Engineer: The target is a type II toxin-antitoxin system VapC family toxin from Gracilinema caldarium: MIIVLDASAGIEIGLGRENSQRYRETLEKATKIITSDLYKAEVTNVLWKYVKEKLLNKDEALQRLQYCLNLIDEFIDIADNNYESLIESIR

The starting nanobody, numbered sequentially along its chain, is: QVQLQESGGGLVQPGGSLRLSCSASGSISSIFFMGWYRQALGKQRELVANIADNGIPIYIDSVKGRFTISRDNAKNMVYLQMNSLKPEDTAVYFCNADTGFSPPSGRIEKYWGQGTQVTVSS

Predicted starting complex, target first:
Amino acid sequence: MIIVLDASAGIEIGLGRENSQRYRETLEKATKIITSDLYKAEVTNVLWKYVKEKLLNKDEALQRLQYCLNLIDEFIDIADNNYESLIESIR
Amino acid sequence: QVQLQESGGGLVQPGGSLRLSCSASGSISSIFFMGWYRQALGKQRELVANIADNGIPIYIDSVKGRFTISRDNAKNMVYLQMNSLKPEDTAVYFCNADTGFSPPSGRIEKYWGQGTQVTVSS
């Protein structure tokens, strides 16, 4: 089963929040976890906000970023022909 | 309070292997990451590897493919298998544990061991 993981779910998992376990149980069913190329920027922006609010320091945010990125098997560029080609091949 | 105790350091020749172990005790229910940092003489302490409670590891680039981190949640142990050791790996290795970010918005807390020396020399 291929699962699309968005940034909000990635952050929930990466910070160990209340719903983290439920999301991780869903991910265990996946043979492949994919997301858009926007995931990296979105996760980075949230973690940067946590640093700005002093809820994380920079080193903690970098470790959580790397963990969030390590959840993903493949990043898909949704802004060009690669996304359309992938959708057609899945059909 | 979380207490961390390392073992397994020593002197080894280039190309050799060592296995580091770390045990955690105390108030351990909130630990999210366990892992290893190292500090070489005259340098700042740097991450080597961490592993989350779900088994997903993080490595720095210079150790990928040579070091393997693993974790036994039932025993609150973390292990670092270090293969193909180089003189550049010479450092004091510190066990580390970090908490999760839990409501109502506590800070991540970090705990450290005393360190174990790893020396890679002819």
């Amino acid at each position: 089963m291929i699962i699309v993981l968005d940034a909000s779910a990635g952050i929930e998992i990466g910070l160990g929040r209340e719903n983290s376990q439920r999301y991780r149980e869903t991910l265990e069913k996946a043979t492949k976890i994919i997301t858009s190329d926007l995931y990296k920027a979105e996760v980075t922006n949230v973690l940067w906000k946590y640093v700005k609010e002093k809820l994380l320091n920079k080193d903690e945010a970098l470790q959580r970023l790397q963990y969030c990125l390590n959840l993903i098997d493949e990043f898909i560029d949704i802004a060009d022909n690669n996304y359309e080609s992938l959708i057609e091949s899945i059909r | 309070q979380v207490q961390l105790q390392e073992s397994g350091g020593g002197l080894v020749q280039p190309g050799g292997s060592l296995r580091l172990s770390c045990s955690a005790s105390g108030s351990i229910s909130s630990i999210f990451f366990m892992g290893w940092y190292r500090q070489a003489l005259g340098k700042q302490r740097e991450l080597v590897a961490n592993i989350a409670d779900n088994g997903i590891p993080i490595y720095i680039d210079s150790v990928k493919g040579r070091f393997t981190i693993s974790r036994d949640n039932a025993k609150n142990m973390v292990y670092l298998q270090m293969n193909s050791l180089k003189p550049e790996d010479t450092a004091v290795y510190f066990c580390n544990a970090d908490t999760g970010f839990s409501p109502p918005s506590g800070r991540i807390e970090k705990y450290w061991g005393q360190g174990t020396q790893v020396t890679v020399s002819s």

Analyst: However plausible, all structures and binding effects here are computed, not measured.

Engineer: Suppose we introduce G100→F and F101→W in the binder's CDR3. G100 grazes target L15 and R64, while F101 makes a backbone hydrogen bond with L15 and rests against L15, Y50 and L55. What happens to binding?

Analyst: Predicted binding decreases, and no reliable complex emerges. Two larger neighbouring side chains may crowd this hydrophobic patch. The starting design remains the running best.

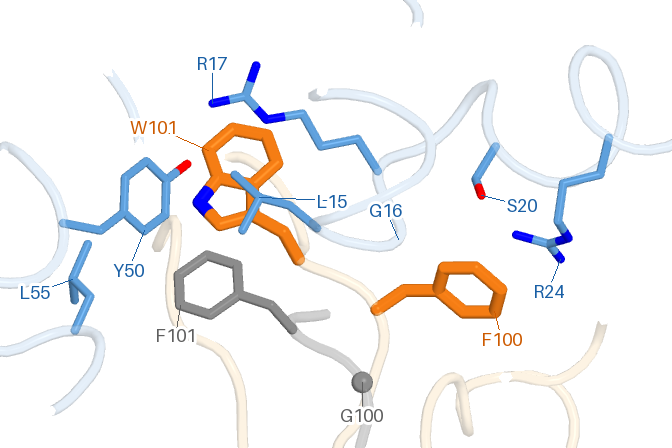
Binder G100→F and F101→W near target L15, Y50 and L55, with old side chains gray, new ones orange and target residues blue. Only one of the repeated predictions is pictured each time, with dashes for its possible hydrogen bonds; only those that persist from model to model count as bonds in the text.

Engineer: Sort F32→K, F33→I and S105→P: stronger binder, weaker binder or no change? Both CDR1 phenylalanines contact target R64 and Y67, F32 also meets G16, and S105 has no lasting partner.

Analyst: A weaker predicted binder, with uncertain placement. Flat rings probably suit the faces of arginine and tyrosine, and lysine brings positive charge near R64.

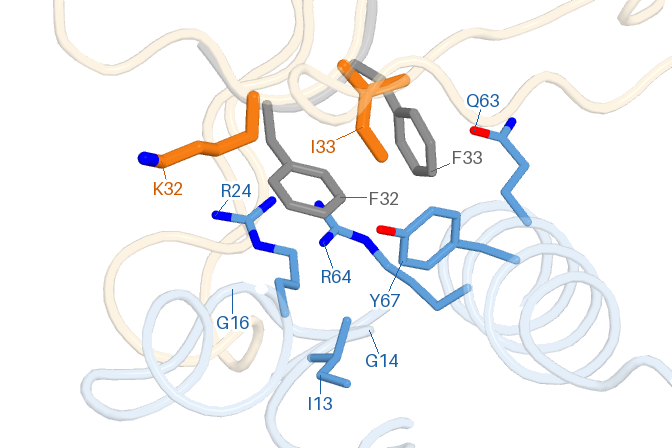
Binder F32→K and F33→I beside target G16, R64 and Y67.

Engineer: Will I56→V, I58→L, G100→T and I108→V let the binder engage more strongly? The isoleucines touch target N70, Q63 with Q66, and L56, respectively; G100 skims L15 and R64.

Analyst: No, less strongly in the prediction, with no settled pose. Even conservative swaps alter reach and branching, though no single mutation can be blamed.

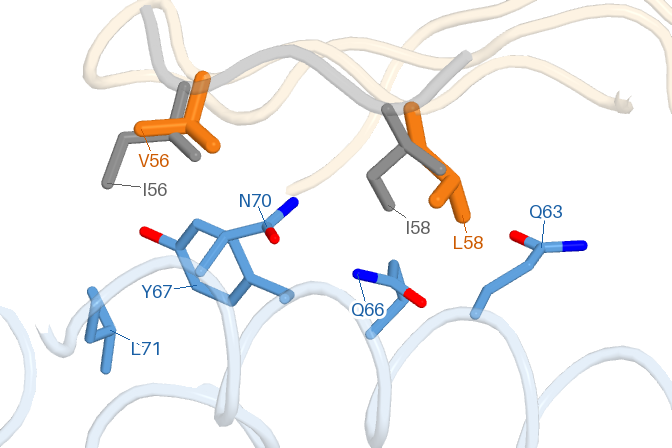
Binder I56→V and I58→L near target Q63, Q66 and N70.

Engineer: What happens with F33→V, D53→H and F101→Y? F33 lies against target R64 and Y67, D53 forms a salt bridge with R24, and F101 meets L15, Y50 and L55.

Analyst: Computed binding decreases, and the docking is unreliable. Losing a ring, losing a charge or adding a hydroxyl near leucines could each contribute.

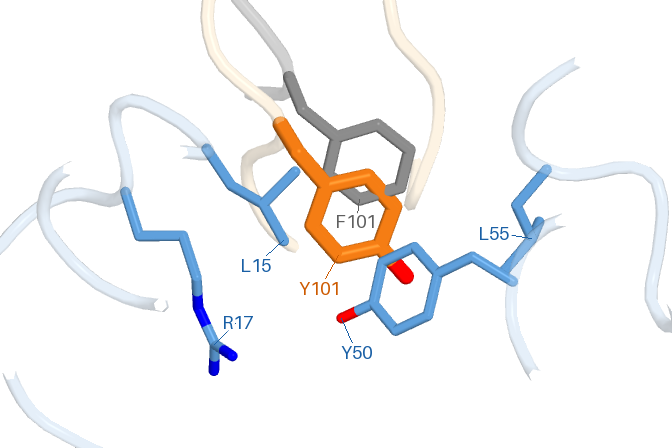
Binder F101→Y among target L15, Y50 and L55.

Engineer: Where would you sort P57→A, F101→P, P104→S and S105→G? Only F101 has steady contacts, including its backbone bond with target L15.

Analyst: Weaker, by prediction, without a trustworthy pose. Proline lacks both the aromatic ring and a backbone NH, and the other mutations may loosen the loops.

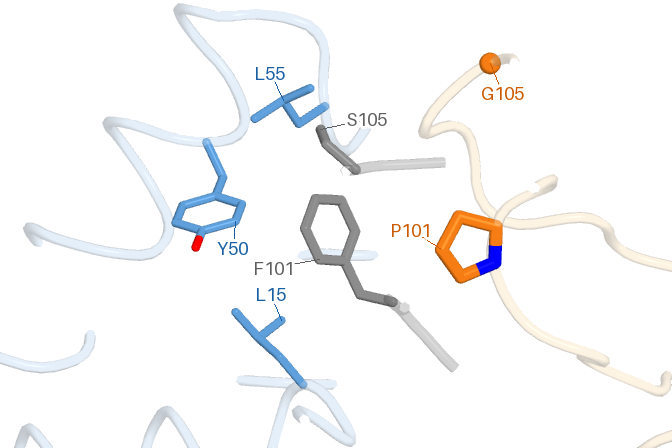
Binder F101→P and S105→G, with target L15, Y50 and L55.

Engineer: Will D53→T and G100→L strengthen engagement? D53 pairs with target R24, and G100 brushes L15 and R64.

Analyst: No, the modelled engagement is weaker and its geometry unresolved. CDR2 loses a negative charge, and leucine may not fit where glycine does.

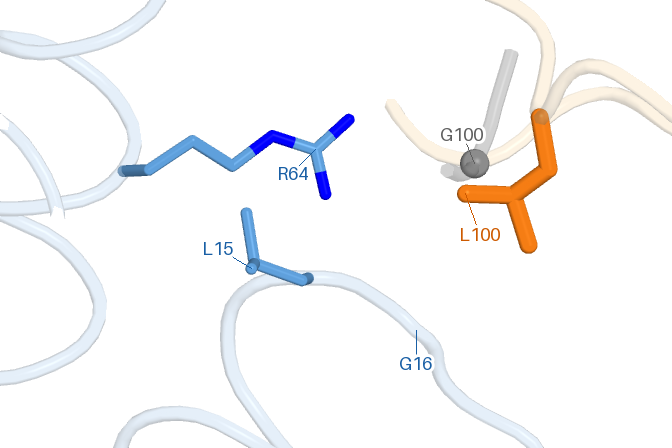
Binder G100→L near target L15, G16 and R64.

Engineer: Suppose we introduce A52→L, D53→N and N54→H. A52 and N54 touch target Y67, and D53 bridges to R24. What happens?

Analyst: Binding is expected to decrease, with no clear docking. Two larger residues may crowd Y67, while asparagine keeps aspartate's shape without its charge.

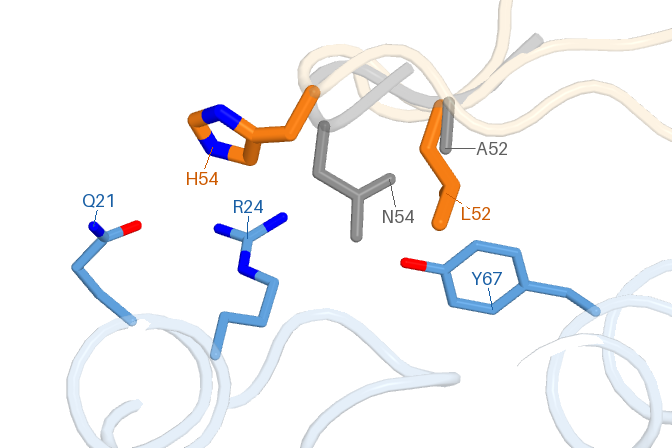
Binder A52→L and N54→H near target R24 and Y67.

Engineer: Sort F32→M, N54→P and T99→S. F32 contacts target G16, R64 and Y67, N54 contacts Y67, and T99 has a backbone hydrogen bond to R64.

Analyst: A weaker predicted binder, again without a dependable pose. Methionine may replace a flat ring poorly, and proline could distort CDR2.

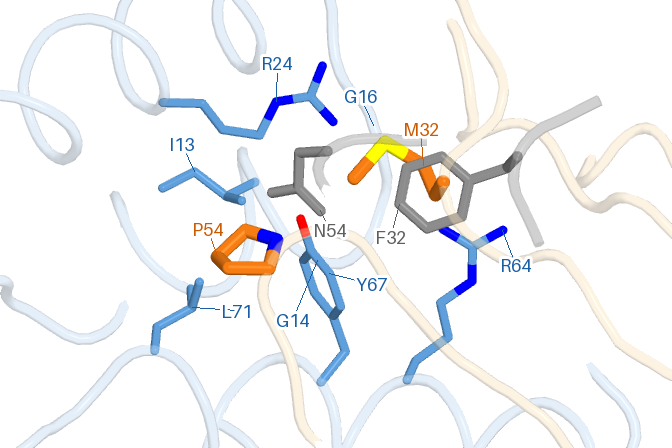
Binder F32→M and N54→P around target G16, R64 and Y67.

Engineer: Will N54→F, T99→R and K110→N give a tighter hold? The old residues meet target Y67, R64 and E60, respectively.

Analyst: No, a looser one is predicted, and the arrangement is doubtful. The charges look unfavorable: arginine arrives near R64 as lysine leaves E60.

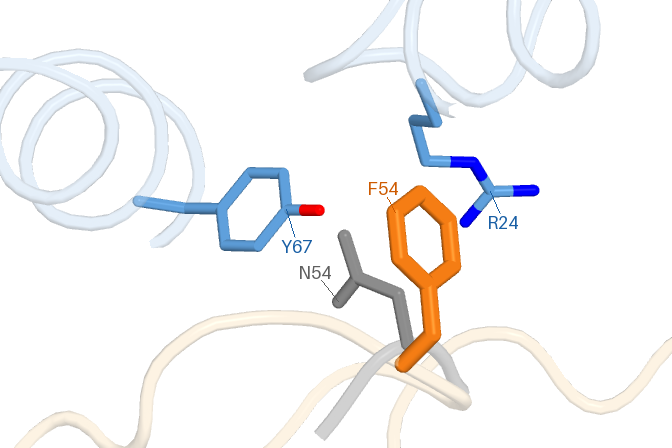
Binder N54→F beside target R24 and Y67.

Engineer: What do N54→Q and G100→S do to binding? N54 leans on target Y67, and G100 lightly meets L15 and R64.

Analyst: Predicted binding decreases, with no convincing complex. These are small additions, so either position 54 has little spare room or the loop may need glycine's flexibility.

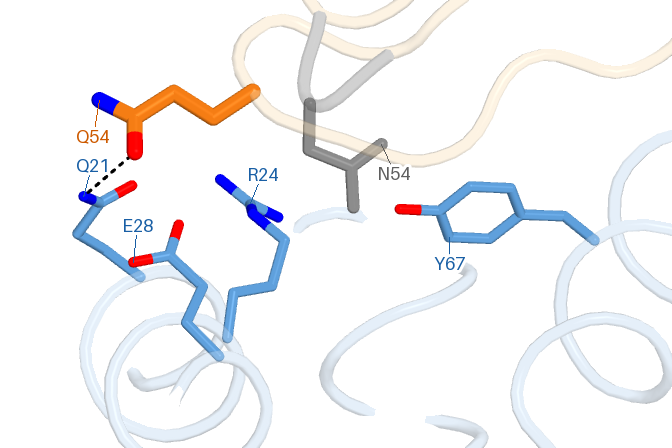
Binder N54→Q near target R24 and Y67.

Engineer: Which bin takes F33→Y and G100→E? F33 touches target R64 and Y67, while G100 grazes L15 and R64.

Analyst: Weaker in the model, with the pose undetermined. Glutamate might seem a match for R64, but the prediction offers no contacts to support that or explain the loss.

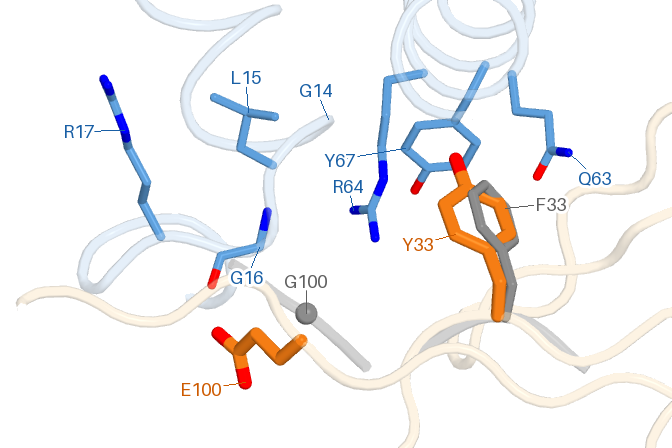
Binder F33→Y and G100→E near target L15, R64 and Y67.

Engineer: Will N54→Y and G100→P improve engagement? N54 contacts target Y67, and G100 sits at the edge of L15 and R64.

Analyst: No, it is computed to weaken, without a stable placement. Tyrosine adds bulk, and proline restricts the backbone just before binder F101, which could displace that ring.

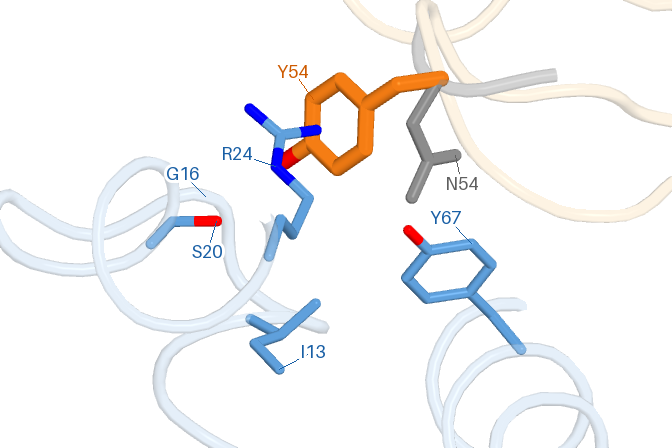
Binder N54→Y near target R24 and Y67.

Engineer: Suppose we introduce D53→R and R107→G. D53 pairs with target R24, and R107 hydrogen-bonds to the backbone of K54. What happens?

Analyst: Modelled binding decreases, and the docking is uncertain. The charge reversal probably repels R24, while glycine cannot supply arginine's side-chain bond.

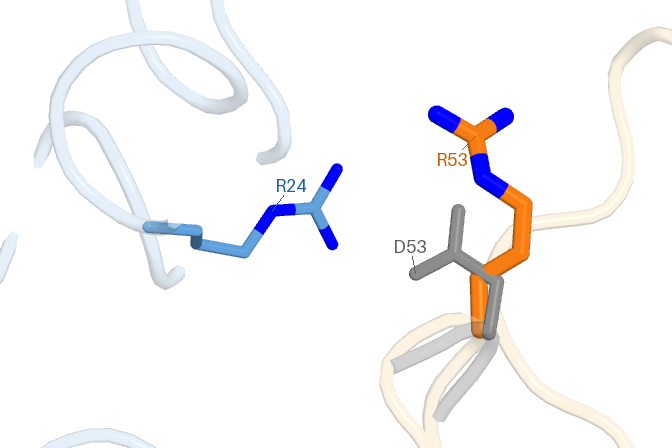
Binder D53→R beside target R24.

Engineer: Sort F33→L, P57→L and F101→V. F33 meets target R64 and Y67, P57 has no steady partner, and F101 covers L15, Y50 and L55.

Analyst: A weaker predicted binder, with no credible pose. Hydrophobicity alone may not replace the rings' size and shape. The starting design is still the running best.

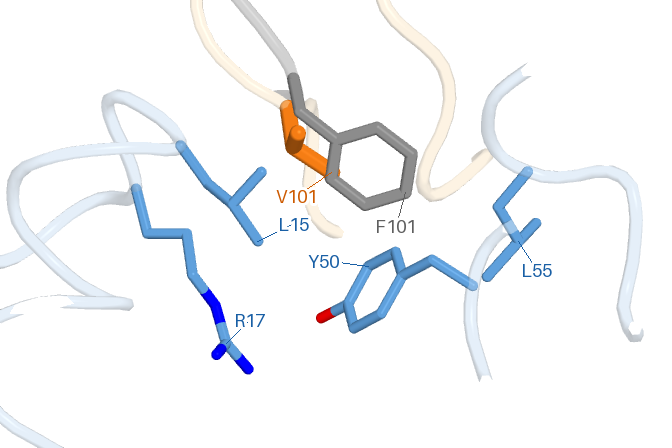
Binder F101→V among target L15, Y50 and L55.

Engineer: Will N50→L, S105→Q and I108→L let it engage more strongly? N50 hydrogen-bonds to target Q63, S105 has no regular contact, and I108 touches L56.

Analyst: Yes, far more strongly by prediction, and this becomes the running best. L50 rests against Q63, L108 reaches both L56 and E60, and Q105 still lacks a steady partner. Binder P103 gains target L15 and Y50, while F101 loses Y50 and L55, and K110 loses E60. Leucine's different branching may help CDR3 settle, but the three mutations share the credit.

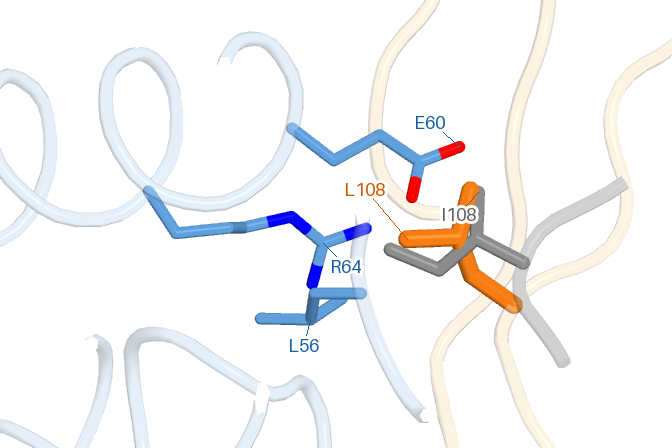
Binder I108→L near target L56, E60 and R64.

Engineer: On that design, what happens with I56→F and S102→G? I56 now contacts target Y67 and L71, while S102 skims R17 and E18.

Analyst: Predicted binding increases, so both carry into the running best. F56 spreads across Q66, Y67 and N70. G102 and F101 each form a backbone hydrogen bond with target G16, and F101 regains Y50 and L55. Binder Y37 and P57 lose hydrogen bonds to Q63 and N70, and I58 leaves Y67. The ring probably covers the helix better, while glycine may let the two backbones approach.

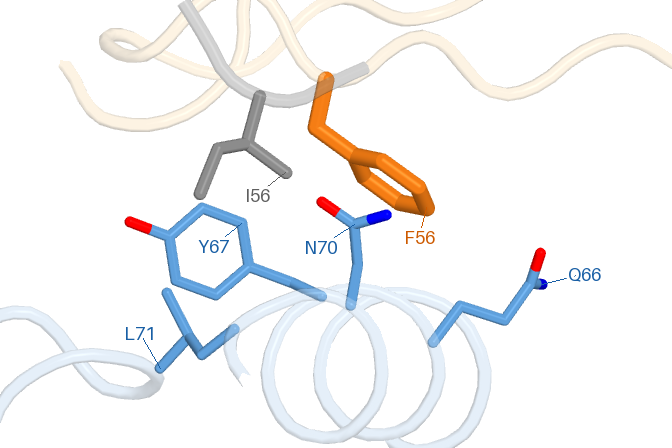
Binder I56→F against target Q66, Y67 and N70.

Engineer: Sort L50→N, D53→V and D98→Q. L50 touches target Q63, while D53 and D98 form salt bridges with R24 and R64.

Analyst: A far weaker predicted binder, with no reliable pose, so the running best stands. Removing two negative charges opposite arginines plausibly costs too much.

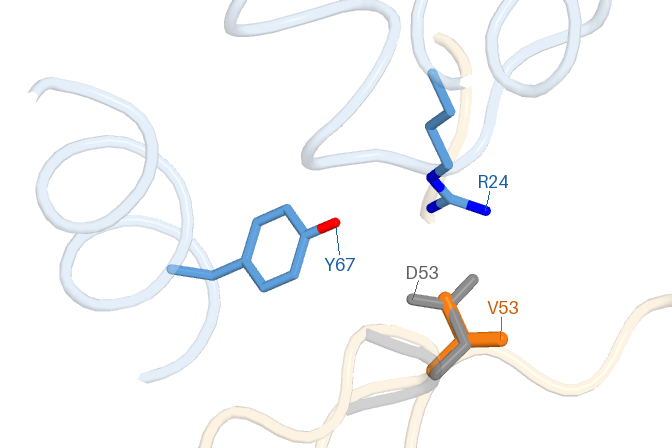
Binder D53→V near target R24 and Y67.

Engineer: Will F32→L, D53→S, F56→A and L108→F strengthen engagement? F32 contacts target G14, G16, R64 and Y67, and D53 pairs with R24. F56 covers Q66, Y67 and N70, and L108 meets L56 and E60.

Analyst: No, it is predicted to be far weaker, with placement unresolved. Two rings and a charge disappear while position 108 grows, and their effects cannot be separated.

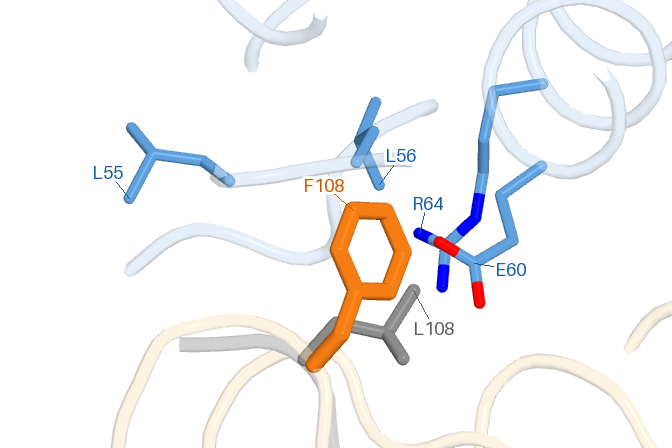
Binder L108→F near target L56, E60 and R64.

Engineer: Suppose we introduce L50→N, D53→V, N54→D and D98→Q. L50 and N54 touch target Q63 and Y67, while D53 and D98 bridge to R24 and R64. What happens?

Analyst: Predicted binding increases, making this the running best. N50 hydrogen-bonds to Q63, and D54 adds a hydrogen bond to Y67 while still lying against it. V53 only grazes R24, and Q98 brushes E60, Q63 and R64. Binder L47 gains Q63, and K110 no longer nestles against E60, though the two are salt-bridged in this model.

The same mutations without N54→D fare far worse, so that one makes the difference in this background. Aspartate keeps asparagine's size, accepts a hydrogen bond well and restores negative charge to CDR2, which may make the old salt bridges dispensable.

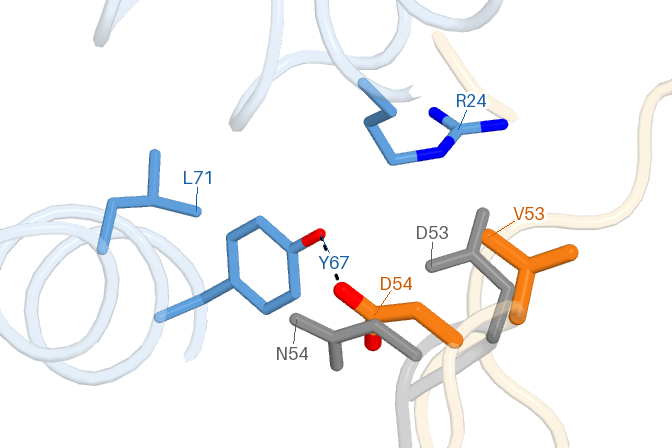
Binder D53→V and N54→D near target R24, Y67 and L71.

Engineer: Which design is best overall?

Analyst: That last variant, predicted to bind far better than the start, with a confidently modelled interface. It carries D53→V, N54→D, I56→F, D98→Q, S102→G, S105→Q and I108→L, with N50 restored: QVQLQESGGGLVQPGGSLRLSCSASGSISSIFFMGWYRQALGKQRELVANIAVDGFPIYIDSVKGRFTISRDNAKNMVYLQMNSLKPEDTAVYFCNAQTGFGPPQGRLEKYWGQGTQVTVSS

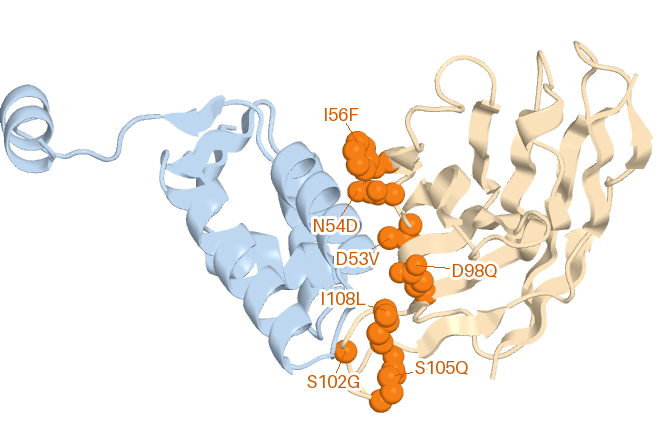
The whole final complex, with the target pale blue, the binder pale orange and side chains that differ from the start as orange spheres.

Engineer: What does this target want from a binder?

Analyst: The predictions favor aromatic cover along the target helix running from Q63 to N70. Binder F32 meets R64 and Y67, F33 meets Q63 and R64, and F56 spans Q66, Y67 and N70, supported by small A52 and hydrophobic I58. Compact polar residues supply hydrogen bonds, N50 to Q63 and D54 to Y67, although leucine also works at 50.

In CDR3, they favor F101 against target L15, Y50, L55 and L56, with the backbones of F101 and G102 bonding to the L15–G16 stretch. T99's backbone holds R64, K110 pairs with E60, and leucine at 108 accompanies a large gain.

They disfavor replacing F32, F33, G100 or F101, enlarging residue 54, and removing the aspartate at 53 without supplying one at 54. Those warnings all come from combined mutations, so they are tentative for any single position.